Engineer: The target is uridine phosphorylase from Lactobacillales.

Target sequence: MRELVLAQAAATNSNIIRNDWPQYDFPQIASFNLLDKAYHIAKDLGMTTHVGNVLSSDVFYSNYYEKNIELGKWGVKAVEMEAAALYYLAAQHQVDALAIMTISDSLVNPDEDTTAEERQNTFTDMMKVGLETLISD

Starting binder sequence: SLFADDGAGAALLPDGSLKLVRPKDSKKKLTDAQVKELEDFLNKAMEEFKKDPEAANKMFAEFAKETGYPDFSSLLFFVVKSN

The two are predicted to dock like this:
Amino acid sequence: MRELVLAQAAATNSNIIRNDWPQYDFPQIASFNLLDKAYHIAKDLGMTTHVGNVLSSDVFYSNYYEKNIELGKWGVKAVEMEAAALYYLAAQHQVDALAIMTISDSLVNPDEDTTAEERQNTFTDMMKVGLETLISD
Amino acid sequence: SLFADDGAGAALLPDGSLKLVRPKDSKKKLTDAQVKELEDFLNKAMEEFKKDPEAANKMFAEFAKETGYPDFSSLLFFVVKSN
């Protein structure tokens, strides 16, 4: 199954934003224009598309499986290391940005595990979604 | 795994070309040569898509059959564009 996560917003467990903006909770959000385009392009390709929060984490935790389950209960769609910084820099430089992620593993249904061929196809489809999003008007 | 194996981003430059970059903290599963090959591929695909989207789709289908690229269980890809 071909699945994408579109990071509508990105939480962070670092102080990167607060170093420049003390006492602010400056939300890190995607460009709506890029998000909207990417969502519809991905759906047209037949991809299962998840839109919502991601967590940008500076740290890998040894109890990662349990932490991921808890984060999922709070609506976090993925954990990675870059999206909040990307959105912060995009706001700082007044450009549009969107972070897109693939999901190849399923914790709920083992028969949703993917082959190497499926992962390569998902990788290629993700790049196609990104490209079409960039050039669409 | 919820953590991305690697990341790359495509920025659309003012001259209409794509620049492919990697995040500062990338695991670097892609080599510099593979990043350059992806950048070249994406620029060619972009130009074809403007002229003939069906031909561009075939380019992506053929690219998906390429070997030698890392097997990503998860990958971050980001896009950046002037507003």

Analyst: All structures and binding changes here are computed, and none is confirmed by measurement.

Engineer: Is the binder mutant with Lys27Arg and Asp71Pro a gain or a loss?

Analyst: A large predicted loss. Asp71 forms a salt bridge with target Arg119 and rests against Ala116. Proline keeps neither contact, and nearby binder Ser73 loses its hydrogen bonds to target Ser104, perhaps because proline constrains the loop. Arg27 finds no steady partner.

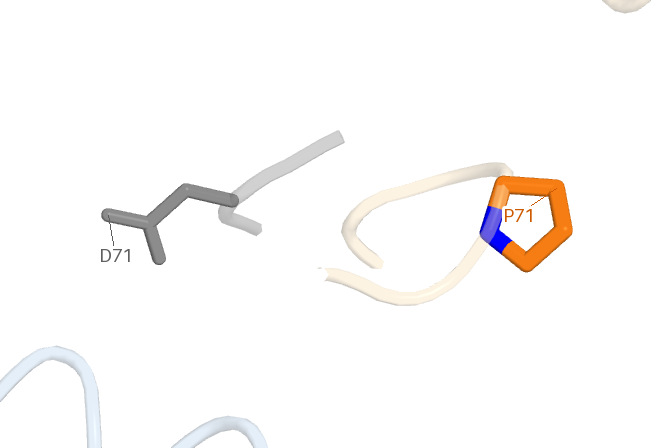
Asp71Pro with the old binder overlaid on the new pose, old side chain gray and new orange; target residues, blue in these views, are too distant to appear. Dashes in these pictures mark polar contacts in a single prediction; the discussion ignores those that don't recur across predictions.

Engineer: Would Asp71Ile with Asn83Gln compromise the binder's hold?

Analyst: Yes, the modelled hold weakens. Isoleucine still touches target Ala116 and Arg119 but cannot pair with the arginine's charge. The longer Gln83 lies against target Gln94 and Val95, without asparagine's hydrogen bond to the Gln94 backbone. Either missing polar link could matter.

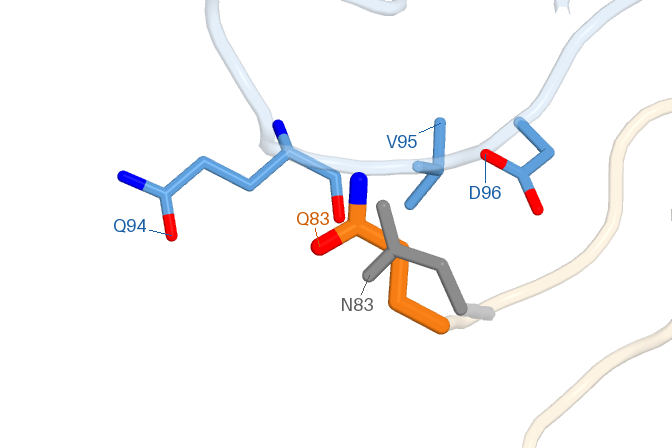
Asn83Gln with target Gln94, Val95 and Asp96.

Engineer: Do Phe72Tyr and Ser74Tyr strengthen binding?

Analyst: No, predicted binding gets weaker. Phe72 sits against target Phe123, whereas Tyr72 has no stable contact, suggesting that a hydroxyl suits this nonpolar spot poorly. Tyr74, like the serine, only grazes target Thr102 and Ser104.

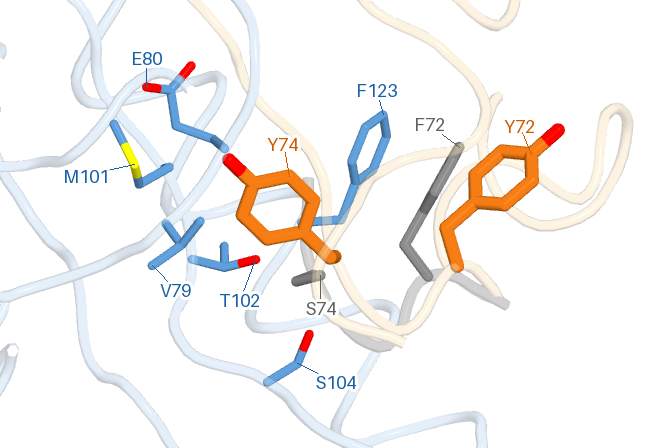
Ser74Tyr and Phe72Tyr with target Val79, Glu80, Met101, Thr102, Ser104 and Phe123.

Engineer: How does binding shift, if at all, with Phe63Tyr and Asn83Trp?

Analyst: Sharply downward in the prediction. In the parent, Phe63 touches target Met127, and Asn83 hydrogen-bonds to the backbone of target Gln94. The mutant has no reliable modelled placement, so contacts cannot explain the decline.

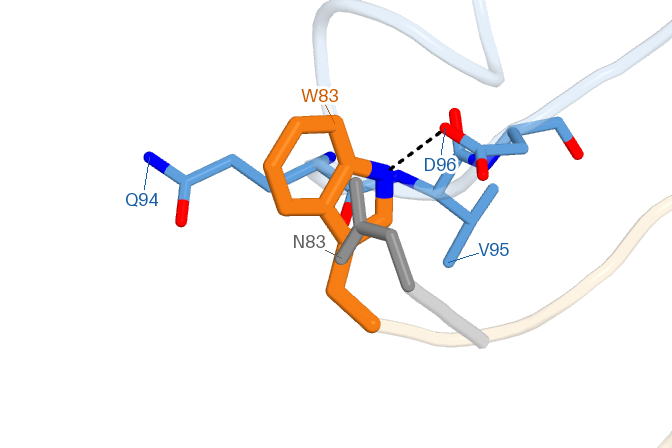
Asn83Trp with target Gln94, Val95 and Asp96.

Engineer: If I drop Phe3Tyr with Leu12Met, do I miss a better binder?

Analyst: No, binding is expected to decline. Phe3 nestles among target Phe60, Tyr64, Val79, Glu80 and Met81. The more polar tyrosine touches only Tyr61 and Tyr64. Met12 makes fuller contact with target Leu134, but binder Asp71 loses its salt bridge.

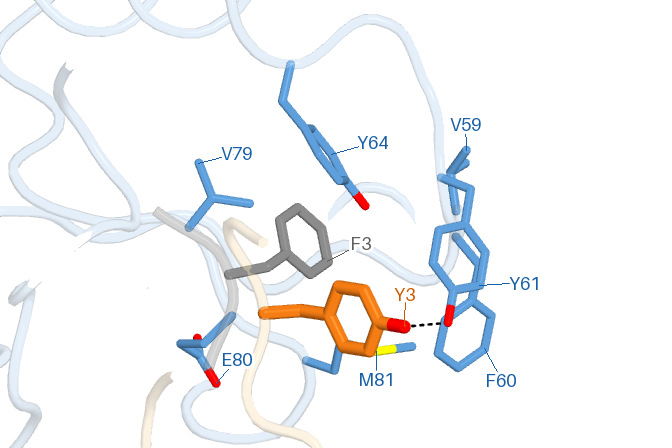
Phe3Tyr with target Val59, Phe60, Tyr61, Tyr64, Val79, Glu80 and Met81.

Engineer: Are Phe49Met and Leu76Glu a gain or a loss?

Analyst: A predicted gain, and this mutant becomes the parent. Flexible Met49 keeps phenylalanine's contacts with target Glu132 and Ile135 and adds Lys128 and Leu131, plausibly fitting that helix better. Glu76 retains leucine's contact with target Met101 but brings negative charge near Glu80 and Glu82, which would ordinarily repel. Neither substitution can be credited separately.

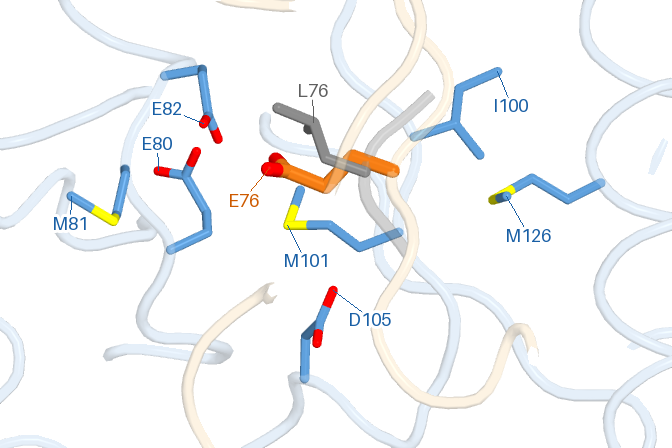
Leu76Glu with target Glu80, Met81, Glu82, Ile100, Met101, Asp105 and Met126.

Engineer: Would Asn57Asp with Tyr69Leu loosen the hold?

Analyst: Unlikely; the computed hold tightens, so both join Met49 and Glu76 in the new parent. Aspartate turns a hydrogen bond with target Lys128 into a salt bridge. Where Tyr69 has no steady partner, Leu69 meets target Phe123 and hydrogen-bonds through its backbone to Gln120. Charge pairing and nonpolar packing may both contribute.

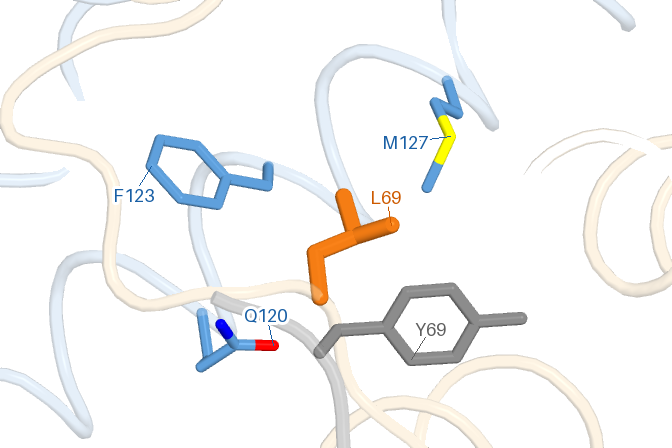
Tyr69Leu with target Gln120, Phe123 and Met127.

Engineer: Do Leu12Glu and Met49Tyr make binding stronger?

Analyst: No, it is predicted to be much weaker. Glu12 puts a charge where leucine brushes nonpolar target Leu134, and makes no lasting contact. Tyr49 gains a hydrogen bond to target Glu132 but loses methionine's contact with Lys128. The binder also shifts, pulling its Leu2 and Phe3 off target Val79.

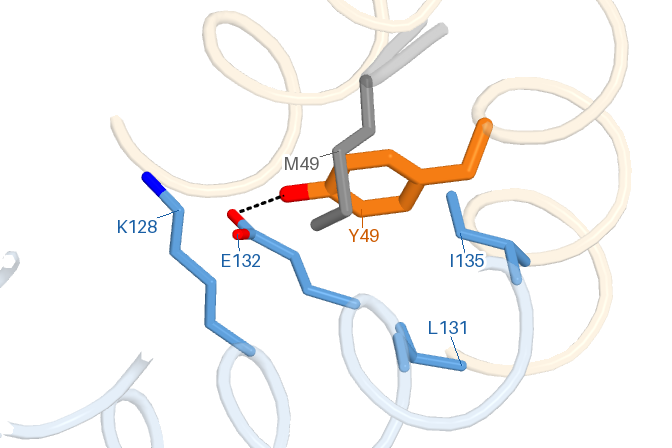
Met49Tyr with target Lys128, Leu131, Glu132 and Ile135.

Engineer: Which way does binding move with Ala4Val and Leu38His?

Analyst: Far downward, as modelled. Leu38 lies against target Met127, and the more polar histidine gives up that hydrophobic contact. Val4, like alanine, hardly reaches the target, while neighboring binder Phe3 loses target Val79.

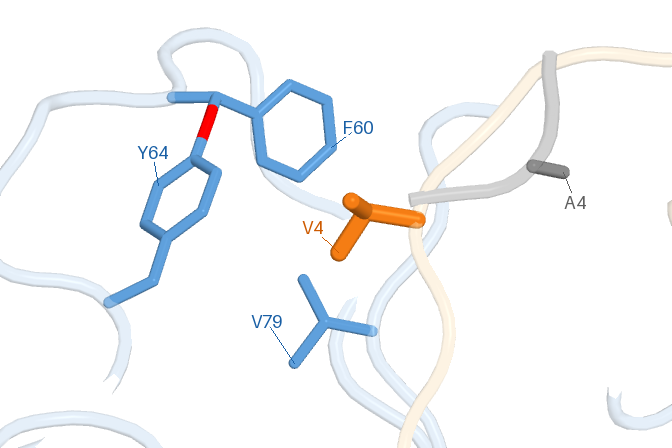
Ala4Val with target Phe60, Tyr64 and Val79, the old binder overlaid on the new pose.

Engineer: I'm tempted to drop Asp25His with Glu76Asp. Would I miss an improvement?

Analyst: No, predicted binding declines. His25 removes a negative charge near target Glu82 but only skims Met81. The shorter Asp76 still touches target Glu80 and Met101, yet its charge now sits near Asp105 as well as Glu80 and Glu82, possibly adding repulsion.

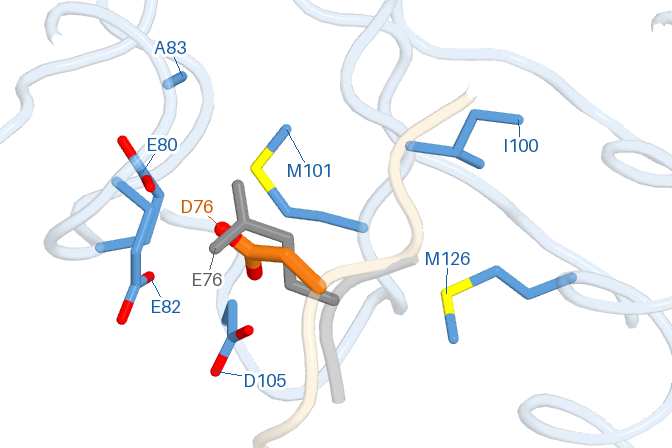
Glu76Asp with target Glu80, Glu82, Ala83, Ile100, Met101, Asp105 and Met126.

Engineer: Gain or loss for Phe60Met with Glu76Leu?

Analyst: A predicted loss. Binder Phe60 covers target Thr124, Met127 and Lys128, while the slimmer methionine misses Thr124. Leu76 removes the like charge and contacts target Glu80, Glu82 and Met101. Any relief seems outweighed by lost packing, which includes binder Leu2 and Leu18.

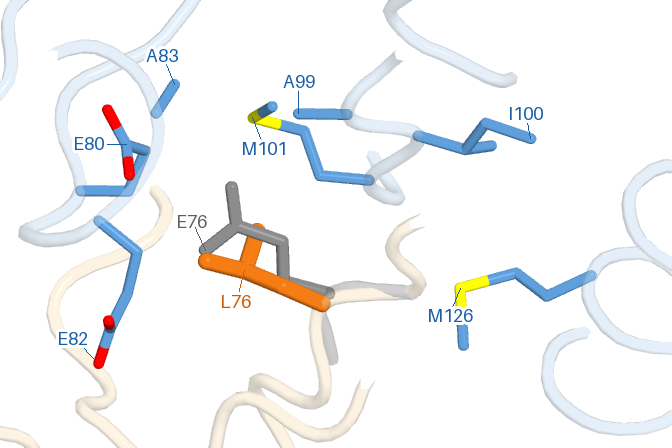
Glu76Leu with target Glu80, Glu82, Ala83, Ala99, Ile100, Met101 and Met126.

Engineer: Would Lys50Glu and Asp71Leu compromise the hold?

Analyst: Yes, severely in the model. Lys50 rests on target Ile135, which glutamate scarcely reaches. Leu71 loses both target Ala116 and the Arg119 salt bridge. Proline, isoleucine and leucine here all accompany declines, suggesting the charge matters, although each comes with another substitution.

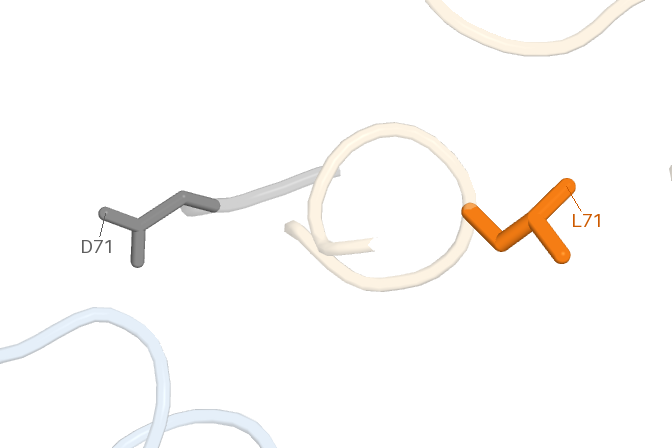
Asp71Leu with the old binder overlaid on the new pose and no target residue close enough to draw.

Engineer: Does Glu76Leu with Phe77Lys strengthen the interaction?

Analyst: No, computed binding falls greatly. In the parent, Phe77 pairs its backbone with target Ile100 and sets its ring against Met126, Met127 and Gly130. In the mutant, Leu76 takes over Ile100 and both methionines, while Lys77 forms a salt bridge with target Glu82. The strand apparently slips by one residue, perhaps to avoid burying lysine, and the pose shifts.

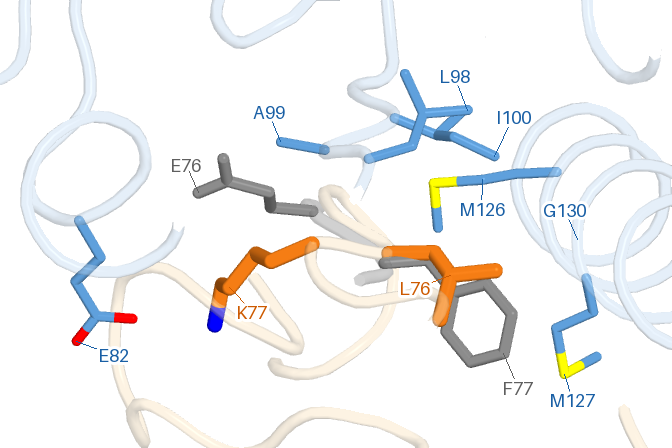
Glu76Leu and Phe77Lys with target Glu82, Leu98, Ala99, Ile100, Met126, Met127 and Gly130.

Engineer: How does binding respond to Pro23Lys and Met46Ile?

Analyst: The prediction moves downward. Position 23 trades target Glu82 for Met81, so the lysine gains no salt bridge. Branched Ile46 touches target Met127 and Leu131 instead of Ile135. The binder shifts, and its Leu2, Phe3 and Leu18 lose contacts, which may outweigh the new packing.

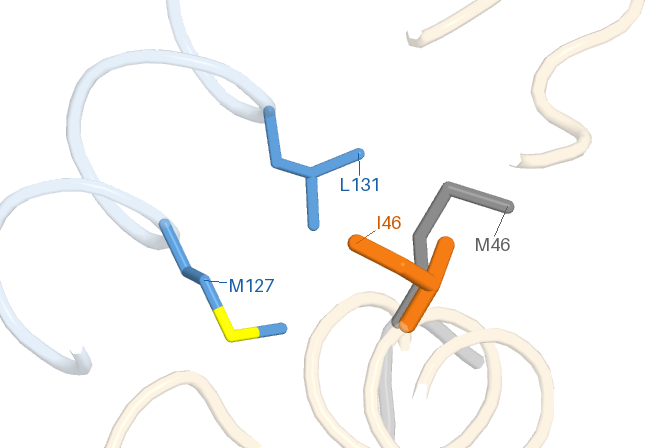
Met46Ile with target Met127 and Leu131, the old binder overlaid on the new pose.

Engineer: Would dropping Ala4Leu with Phe78Trp cost me a better binder?

Analyst: No, it is expected to bind less well. Leu4 reaches target Phe60, Glu80 and Met81, far more than alanine does, but binder Phe3 loses target Val79 and binder Lys27 loses target Phe60. Trp78 meets the same target Glu82, Leu86 and Ala99 as phenylalanine. The extra bulk may simply displace existing contacts.

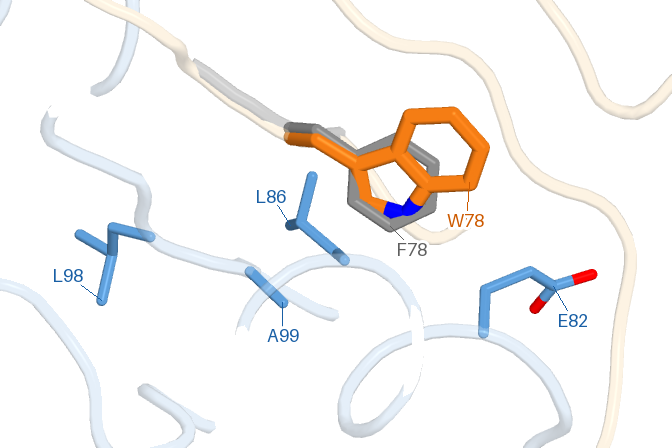
Phe78Trp with target Glu82, Leu86, Leu98 and Ala99.

Engineer: Is Phe60Arg with Lys81Pro a gain or a loss?

Analyst: A large predicted loss, with a different pose and neither new residue in steady contact. Arg60 replaces a ring lying near target Lys128 with a like charge. Lys81 pairs its backbone with target Asp96 and contacts Leu134, whereas proline lacks the amide hydrogen used in strand pairing. Either could dislodge the binder.

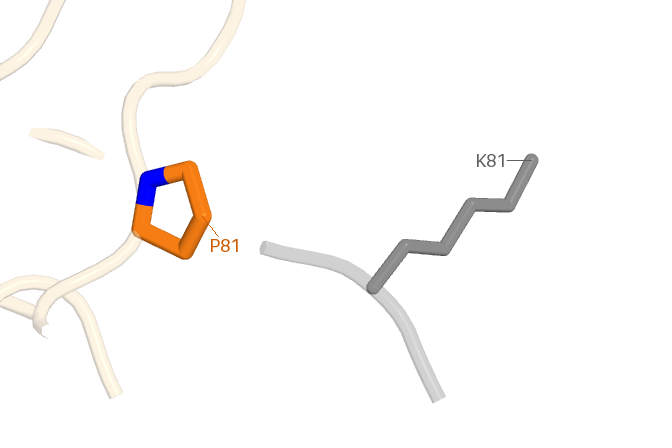
Lys81Pro with the old binder overlaid on the new pose and no target residue near enough to show.

Engineer: Would Phe60Tyr and Ser73Asn weaken the hold?

Analyst: Yes, the modelled hold is far weaker. Tyr60 keeps target Thr124 and Lys128 but loses Met127, perhaps because its hydroxyl suits that greasy surface poorly. Asn73, like serine, is marginal, only brushing target Arg119. Binder Leu42 and Leu69 also lose hydrophobic contacts.

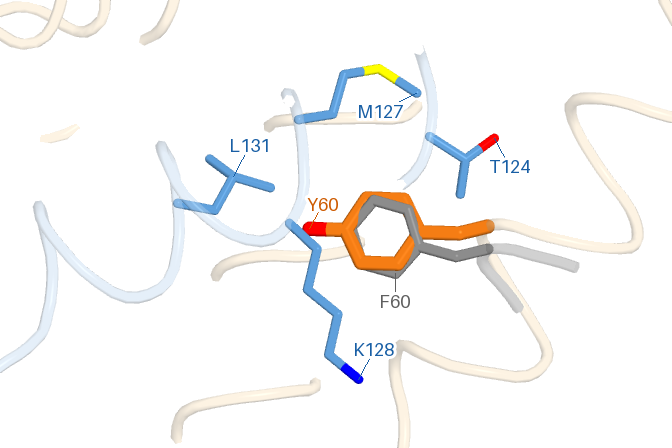
Phe60Tyr with target Thr124, Met127, Lys128 and Leu131.

Engineer: Do Ala64Gln and Leu69Ala strengthen binding?

Analyst: No, predicted binding drops steeply. Gln64 replaces alanine's packing against target Thr124 with a hydrogen bond and reaches Gln120. Ala69 loses both of leucine's links, to target Phe123 and Gln120, probably because it is too short to anchor the loop.

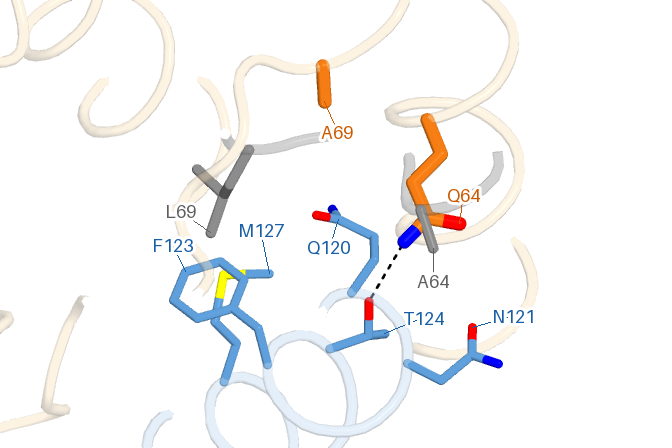
Ala64Gln and Leu69Ala with target Gln120, Asn121, Phe123, Thr124 and Met127.

Engineer: How does binding shift with Leu12Ile and Phe72Leu?

Analyst: Strongly downward in the prediction. Ile12 makes fuller contact with target Leu134, and Leu72 still touches target Phe123. However, binder Leu69 loses target Gln120 and Phe123. The Phe72 ring may support that loop, though the contacts hardly explain so large a decline.

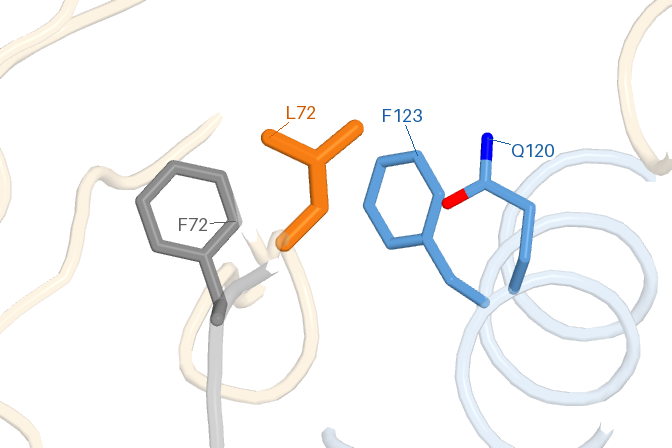
Phe72Leu with target Gln120 and Phe123.

Engineer: Which design comes out best?

Analyst: The parent carrying Phe49Met, Asn57Asp, Tyr69Leu and Leu76Glu. It is predicted to bind far better than the start, with a confidently modelled interface.

Final binder sequence: SLFADDGAGAALLPDGSLKLVRPKDSKKKLTDAQVKELEDFLNKAMEEMKKDPEAADKMFAEFAKETGLPDFSSLEFFVVKSN

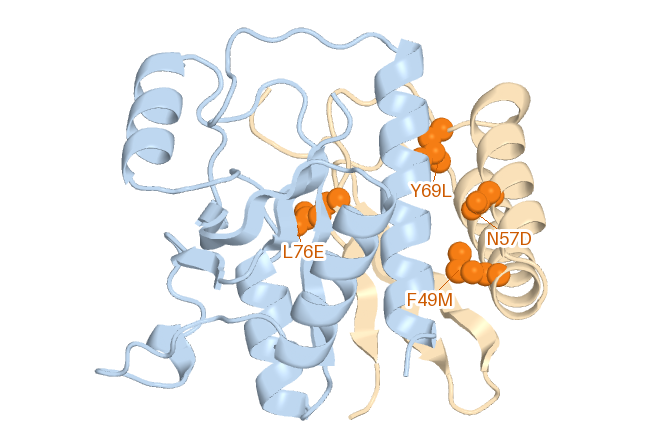
The final complex, target pale blue and binder pale orange, with side chains that differ from the start as orange spheres.

Engineer: What does this target want from a binder?

Analyst: Substitutions come in pairs, so individual preferences are inferences. The predictions favor a binder strand whose backbone at 75, 77, 79 and 81 pairs with target Thr102, Ile100, Leu98 and Asp96, with Asn83 hydrogen-bonding just beyond it.

They also favor nonpolar cover for the target surface from Phe123 to Ile135: binder phenylalanines at 60, 72 and 77, leucines at 38 and 69, and methionines at 46 and 49. Binder Phe3 holds a separate patch at target Phe60 and Val79. Binder aspartates at 57 and 71 suit target Lys128 and Arg119. Glu76 is tolerated despite its acidic neighbors, but is not shown to help by itself.

The predictions argue against proline in the pairing strand, charges or hydroxyls at the nonpolar anchors, shrinking Leu69, removing the charge at 71, and adding bulk that gains local contacts while displacing others.